# Nanobody mutants against a Sporosarcina DUF503 protein

The target is a DUF503 domain-containing protein from Sporosarcina.

Target sequence: MIVFAEFSFIIPMAASLKDKRAVLRRMIDRVKNGYNVSISELDHQNLWQRTTLGVAAVASSTEAAEREIRRVQKFLESNPEWQMTEVQIDYVR

Starting nanobody, numbered sequentially rather than by an antibody scheme: QVQLVESGGGLVQAGGSLTLSCVASGRTLFFLYMGWFRQAPGKEREFVAAIKWSIGTTNYADSVKGRFTISRDDAKNTVYLQMNSLKPEETAVYYCAASTTGYDVEDPSEYKYWGQGTQVTVSS

Backbone model:
Amino acid sequence: MIVFAEFSFIIPMAASLKDKRAVLRRMIDRVKNGYNVSISELDHQNLWQRTTLGVAAVASSTEAAEREIRRVQKFLESNPEWQMTEVQIDYVR
Amino acid sequence: QVQLVESGGGLVQAGGSLTLSCVASGRTLFFLYMGWFRQAPGKEREFVAAIKWSIGTTNYADSVKGRFTISRDDAKNTVYLQMNSLKPEETAVYYCAASTTGYDVEDPSEYKYWGQGTQVTVSS
């Protein structure tokens, strides 16, 4: 089963693309190391203060995939450097 | 399909207390906020309180700060509103709501899912 989430953020204190990319790289690396998911920036690559991350979980059940996505959401939202502004969930399989 | 069901409303004397509950059920319980709004007859729906679904950060309308407390039980997918020192002007239908956006937590248009409401009546 595959659950796909899109998480959108604003990064109000970013003053450059370099500042934004530092936040993204750190958070993406932590997700890759701590959770069984695939993660990538999907949109707003050229904007300083916005990003959308895509996160996909594969598991033997929908419930297990959802649980992993929920853990990633909690981790991402706990970062004070950004504010999550949107959550969208798709059940791919 | 997400369903929100409120409970705990009723009649209470001014200065009294009441606890509202909202149970979320369904397959896609991925929210940014759950919160409470209220609507008195002839008035617009007004923000009361919200809590971030994942991390528990809270927001309150100025009129209820210090008297109302929003909280959450993760295991039960339930949000509570503890209302203390209630005033007659707080008589309203109280609605539970959940959002998938978070640009303005006090704006009802941010909230995709709504319960049917529970009546709170505060008598003098």
């Amino acid at each position: 089963m595959i659950v796909f989430a899109e998480f959108s953020f604003i990064i109000p204190m970013a003053a450059s693309l370099k500042d934004k990319r530092a936040v993204l790289r750190r958070m993406i690396d932590r997700v890759k190391n701590g959770y069984n998911v695939s993660i990538s920036e999907l949109d707003h690559q050229n904007l300083w203060q916005r990003t959308t991350l895509g996160v996909a979980a594969v598991a033997s059940s929908t419930e297990a995939a959802e649980r992993e996505i929920r853990r990633v959401q909690k981790f991402l939202e706990s970062n004070p450097e950004w504010q999550m502004t949107e959550v969208q969930i798709d059940y791919v399989r | 399909q997400v369903q929100l069901v409120e409970s705990g409303g009723g009649l209470v004397q001014a200065g009294g207390s009441l606890t509202l509950s909202c149970v979320a059920s369904g397959r896609t319980l991925f929210f940014l906020y759950m919160g409470w709004f209220r609507q008195a007859p002839g008035k617009e729906r007004e923000f009361v309180a919200a809590i971030k679904w994942s991390i528990g950060t809270t927001n309150y309308a100025d009129s209820v700060k210090g008297r109302f407390t929003i909280s959450r039980d993760d295991a039960k997918n339930t949000v509570y509103l503890q209302m203390n020192s209630l005033k007659p002007e707080e008589t309203a239908v109280y609605y539970c709501a959940a959002s998938t956006t978070g640009y303005d937590v006090e704006d009802p248009s941010e909230y995709k899912y709504w319960g049917q409401g529970t009546q709170v009546t505060v008598s003098s």

All structures and effects on binding here are computed, not measured.

## 1. F31→P + L32→I

The F31→P + L32→I mutant's predicted affinity rises above that of the starting design. In CDR1, P31 keeps the backbone hydrogen bond to target Q73, and I32 covers the same target strand, M84 through V87. Binder T28 trades target Y91 for a hydrogen bond to target E66. Proline and β-branched isoleucine may stiffen the loop in a useful shape, though their effects cannot be separated. This mutant becomes the reference.

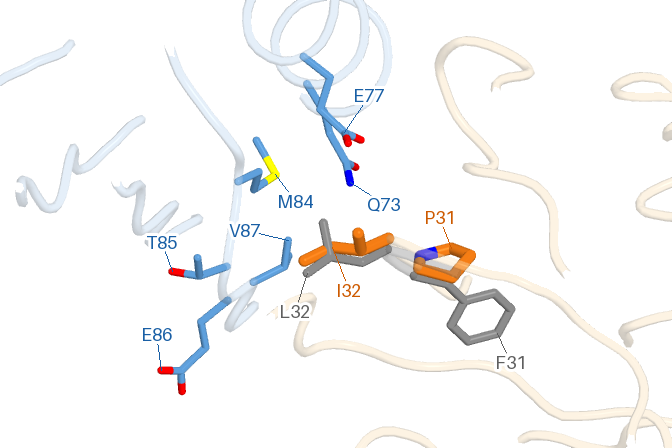
F31→P and L32→I beside target Q73 and M84–V87, with old side chains gray, new ones orange and target residues blue. These views use one predicted model apiece and draw its polar contacts as dashes; the text counts only contacts that most of the models share.

## 2. P31→A + T100→S + G102→N + Y103→G

The predicted effect of P31→A + T100→S + G102→N + Y103→G on target engagement is a large reduction. A31 still bonds to target Q73, and CDR3 keeps its backbone pairing with target V87 and T85. However, N102 bonds to target M84 in place of Q83, and G103 has no ring to rest against target T85. New contacts elsewhere, including a salt bridge from binder D74 to target K74, apparently do not compensate.

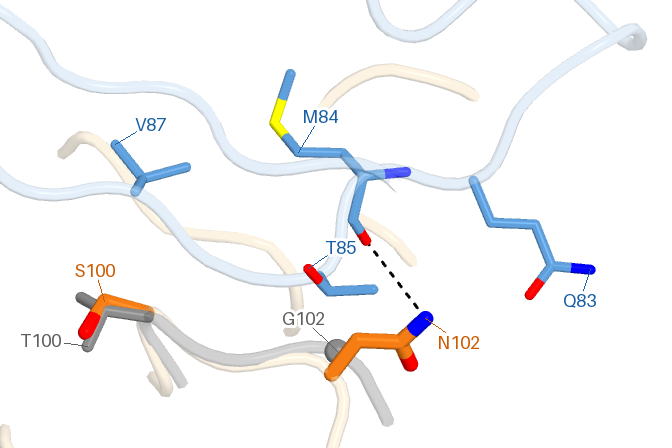
G102→N and T100→S with target Q83, M84, T85 and V87.

## 3. F30→G + T101→V

Due to F30→G + T101→V, the modelled interaction is severely undermined, and the nanobody cannot be placed reliably. In the reference, binder F30 lies against target helix residues E66, I69 and R70 and strand residue I89, whereas T101 only grazes the target. Removing the ring that spans helix and strand is the likelier cause.

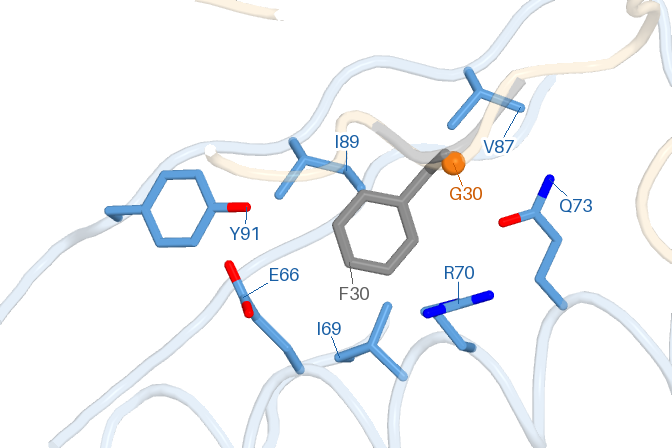
F30→G with target E66, I69, R70 and I89.

## 4. I32→V + I55→Y + T100→M + G102→Y

The I32→V + I55→Y + T100→M + G102→Y mutant's computed affinity sinks far below the reference, with no dependable structure to inspect. Valine shortens a side chain that covers the target strand, and tyrosine enlarges one beside target E77 and S78. Bulk at binder positions 100 and 102 might also obstruct the backbone pairing.

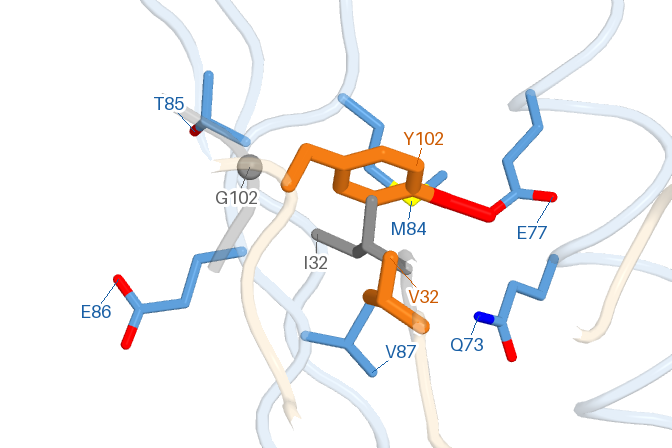
G102→Y and I32→V along target M84–V87.

## 5. I55→L + T100→P

For I55→L + T100→P, predicted target engagement is reduced relative to the reference. L55 in CDR2 still meets target E77 and S78, P100 retains a backbone bond to target V87, and binder N77 gains a bond to target R70. The contacts do not explain the decline, though proline could strain CDR3.

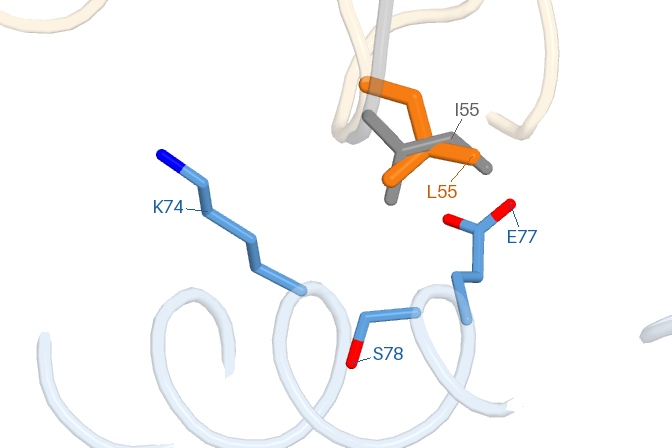
I55→L near target K74, E77 and S78.

## 6. I55→V + T57→S + T100→N + G102→I

With I55→V + T57→S + T100→N + G102→I, the interaction is predicted to weaken sharply. V55 keeps its partners, position 57 stays off the interface, and N100 adds a bond to the target V87 backbone. I102 still pairs with target T85 but loses glycine's bond to target Q83, while binder T28 fits less closely against target E66. A branched side chain may be awkward at 102.

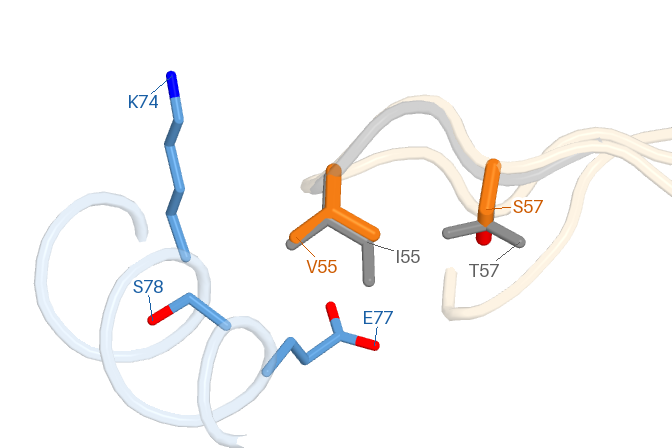
I55→V and T57→S with target K74, E77 and S78.

## 7. T28→V + L29→Q + S54→T + G102→H

The T28→V + L29→Q + S54→T + G102→H mutant's expected affinity falls far below the reference, and its binding mode is uncertain. The replaced residues hydrogen-bond to target E66, R70, E77, Q83 and T85, so the damage could arise anywhere along the site. Replacement of G102 is a recurring suspect.

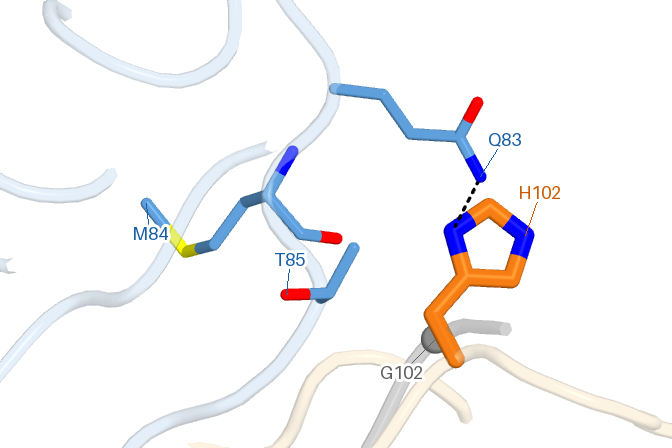
G102→H beside target Q83, M84 and T85.

## 8. T28→I + I55→T + G102→L + D104→G

The computed effect of T28→I + I55→T + G102→L + D104→G is much poorer engagement. I28 leans on target E66, R67 and R70 but has no hydroxyl to bond with. T55 lets go of target E77 and S78, and L102 touches target Q83 without the former hydrogen bond. Position 104 has no stable contact either way. The added nonpolar contact seems a poor exchange for what CDR2 and CDR3 give up.

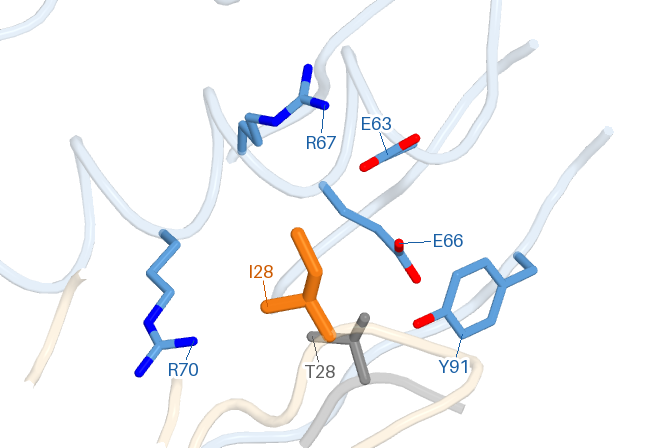
T28→I with target E66, R67 and R70.

## 9. S54→T + T101→S

Due to S54→T + T101→S, the predicted interaction is undermined. T54 preserves the hydrogen bond to target E77 and the contact with K74, and also reaches target Q73. S101 loses only a faint contact with target E86. These small differences offer no clear explanation.

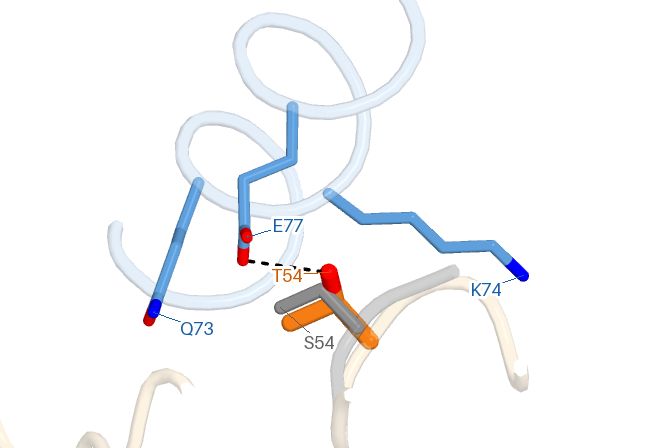
S54→T against target Q73, K74 and E77.

## 10. F30→Y + G102→F

The F30→Y + G102→F mutant's modelled affinity drops far below the reference, and no trustworthy complex emerges. Tyrosine would bring a hydroxyl toward the nonpolar target residues I69 and I89, while phenylalanine would add bulk where CDR3 runs close to the target backbone. Either could be responsible.

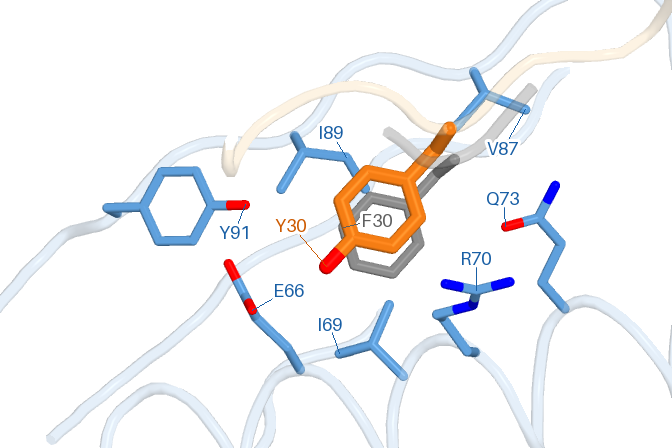
F30→Y with target E66, I69, R70 and I89.

## 11. R27→K + F30→K + I32→K + Y103→R

For R27→K + F30→K + I32→K + Y103→R, predicted engagement is greatly reduced, leaving the nanobody's position unresolved. R27→K conserves charge near target Y91. The other mutations put positive charges where hydrophobic or aromatic side chains cover target I69, I89 and M84–V87. Stripping water from those charges is probably costly.

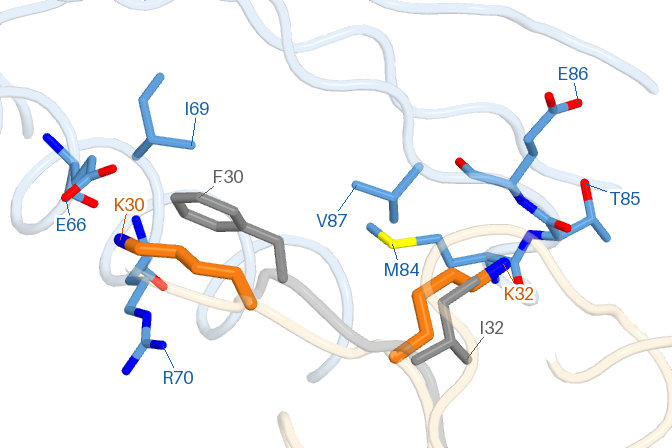
F30→K and I32→K laid onto the reference pose, near target I69, R70 and M84–V87.

## 12. T28→I + P31→A + T57→S + G102→I

With T28→I + P31→A + T57→S + G102→I, the computed interaction is much weaker. I28 leaves target E66, A31 merely brushes target Q73, and S57 remains uninvolved. I102 touches target Q83 and T85 but hydrogen-bonds to neither, and binder Y103 comes off T85 as well. Both CDR1 and CDR3 appear to slip out of alignment.

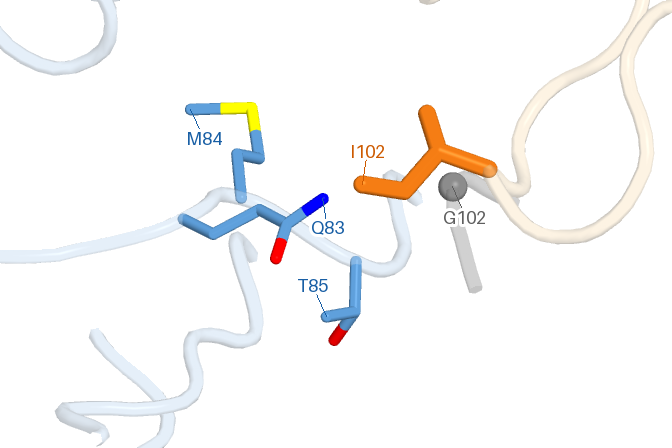
G102→I beside target Q83, M84 and T85.

## 13. T28→G + K52→H + I55→L + T101→V

The T28→G + K52→H + I55→L + T101→V mutant's predicted affinity climbs above the reference. G28 exchanges threonine's bond to target E66 for a backbone bond to target Y91, and binder R27 gains contact with target T62 and E66. H52 sits against target E77 and hydrogen-bonds to it, where lysine hardly made contact. L55 and V101 only skim the surface, so positions 28 and 52 are the likelier contributors. All four mutations carry into the new reference.

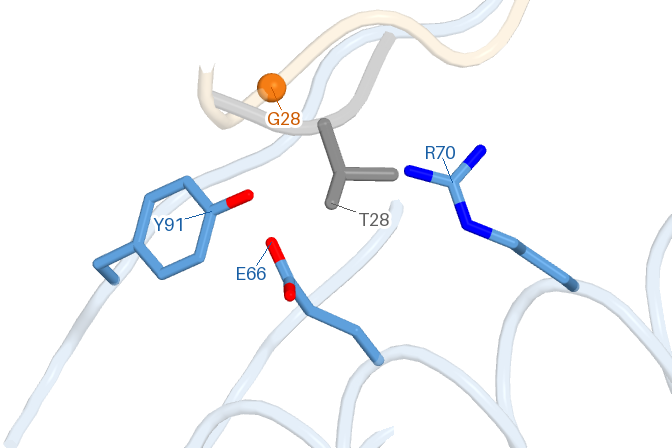
T28→G with target E66, R70 and Y91.

## 14. I32→G + H52→Y

The modelled effect of I32→G + H52→Y is a steep loss of engagement, with no reliable placement. Glycine removes the side chain covering target M84–V87, and tyrosine may be too long to reproduce histidine's bond to target E77. Their shares of the loss are unknown.

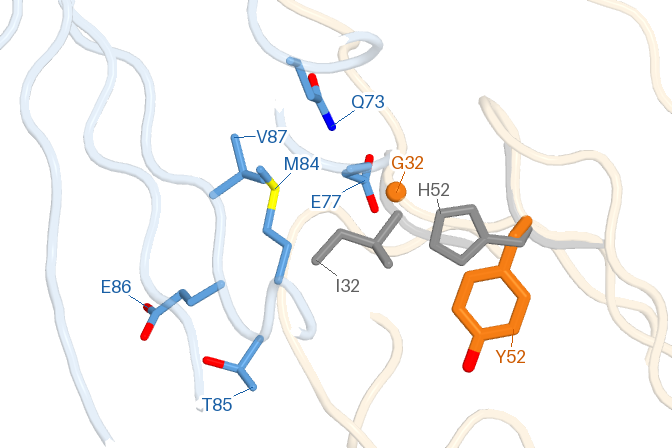
I32→G and H52→Y laid onto the reference pose, near target E77 and M84–V87.

## 15. F30→W + L55→S

Due to F30→W + L55→S, the predicted interaction is strongly undermined. W30 keeps phenylalanine's partners, reaches target V87 and bonds to target Y91, while S55 disengages. Meanwhile, binder P31 loses its bond to target Q73, and binder H52 and S54 loosen against target E77 and K74. The larger ring may gain its contacts by displacing neighbours from the helix.

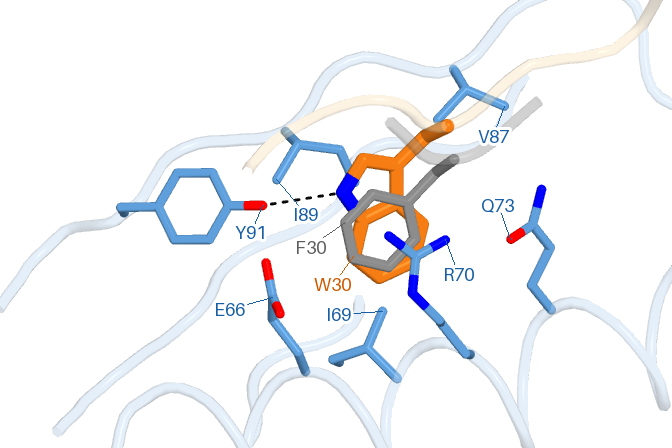
F30→W among target I69, R70, V87, I89 and Y91.

## 16. L29→F + E110→R

The L29→F + E110→R mutant's computed affinity rises above the reference. F29 keeps the backbone bond to target R70, and position 110 in CDR3 has no lasting contact before or after. Binder G28 gains a backbone bond to target E66, and framework D74 forms a salt bridge with target K74. Binder R27 gives up its salt bridge to target E66, and I32 its contact with target T85. The benefit looks indirect and cannot be assigned to either mutation. This mutant becomes the reference.

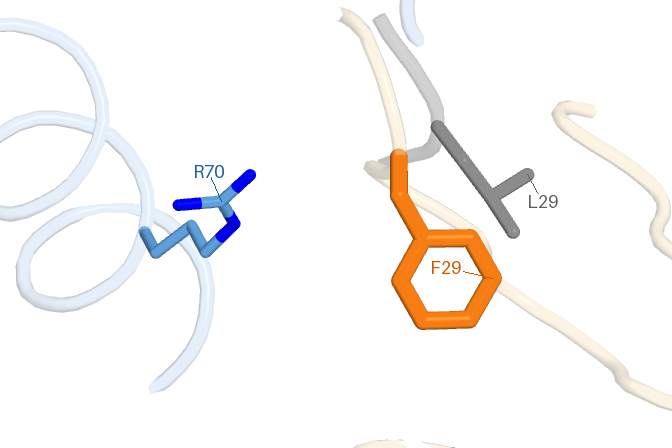
L29→F beside target R70.

## 17. R27→S + L55→F

For R27→S + L55→F, expected engagement is far below the reference. The short S27 retains only a trace of arginine's contact with target Y91. F55 settles against target E77, while binder H52 loses both its contact and its hydrogen bond there. The phenyl ring may crowd out a better-suited polar partner.

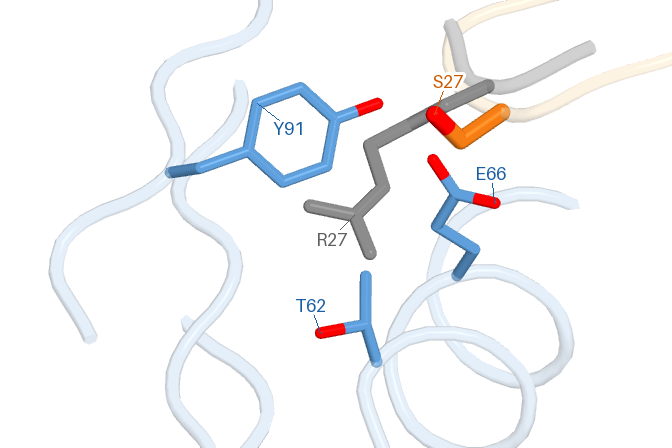
R27→S with target T62, E66 and Y91.

## 18. H52→R + S54→H

With H52→R + S54→H, the predicted strength of the interaction is about unchanged. R52 forms a salt bridge with target E77 and bonds to the target M84 backbone. H54 lies along target Q73, K74 and E77 but lacks serine's hydrogen bond. Gain and loss plausibly cancel, and the reference stays.

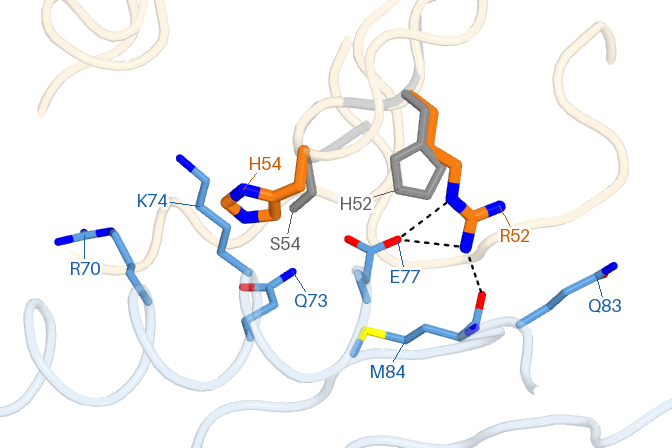
H52→R and S54→H with target Q73, K74, E77 and M84.

## Final design

Mutant 16 is the best overall, with a confidently modelled interface and predicted binding far better than the start. It carries T28→G + L29→F + F31→P + L32→I + K52→H + I55→L + T101→V + E110→R.

Final sequence: QVQLVESGGGLVQAGGSLTLSCVASGRGFFPIYMGWFRQAPGKEREFVAAIHWSLGTTNYADSVKGRFTISRDDAKNTVYLQMNSLKPEETAVYYCAASTVGYDVEDPSRYKYWGQGTQVTVSS

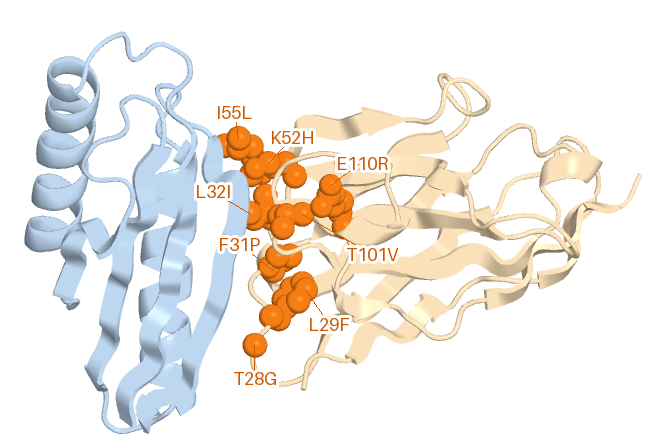
The whole final complex, with the target pale blue, the binder pale orange and side chains that differ from the start as orange spheres.

## What this target wants

The predictions favor a binder that covers the target's helix and adjacent strand together. No mutation is tested alone, so the preferences at each position are inferences.

In CDR1, they favor phenylalanine at 30 against target I69 and I89, and a sizeable aliphatic residue such as isoleucine at 32 over target M84 and V87. Around these, binder G28, F29 and P31 supply backbone hydrogen bonds, and the long R27 reaches target Y91.

In CDR2, they favor hydrogen-bond donors for target E77: histidine at 52 with serine at 54, or, about equally, arginine at 52 alongside histidine at 54. Framework D74 complements target K74.

In CDR3, they favor backbone pairing of T100 and G102 with target V87 and T85, with the Y103 ring alongside.

The changes to avoid are any side chain at 102 and the replacements tried for F30, all of which accompany large predicted losses. Mutants that shrink or charge position 32, replace T100 or put an aromatic ring at 55 also fare poorly. Extra contacts seldom help the prediction when they cost the existing fit.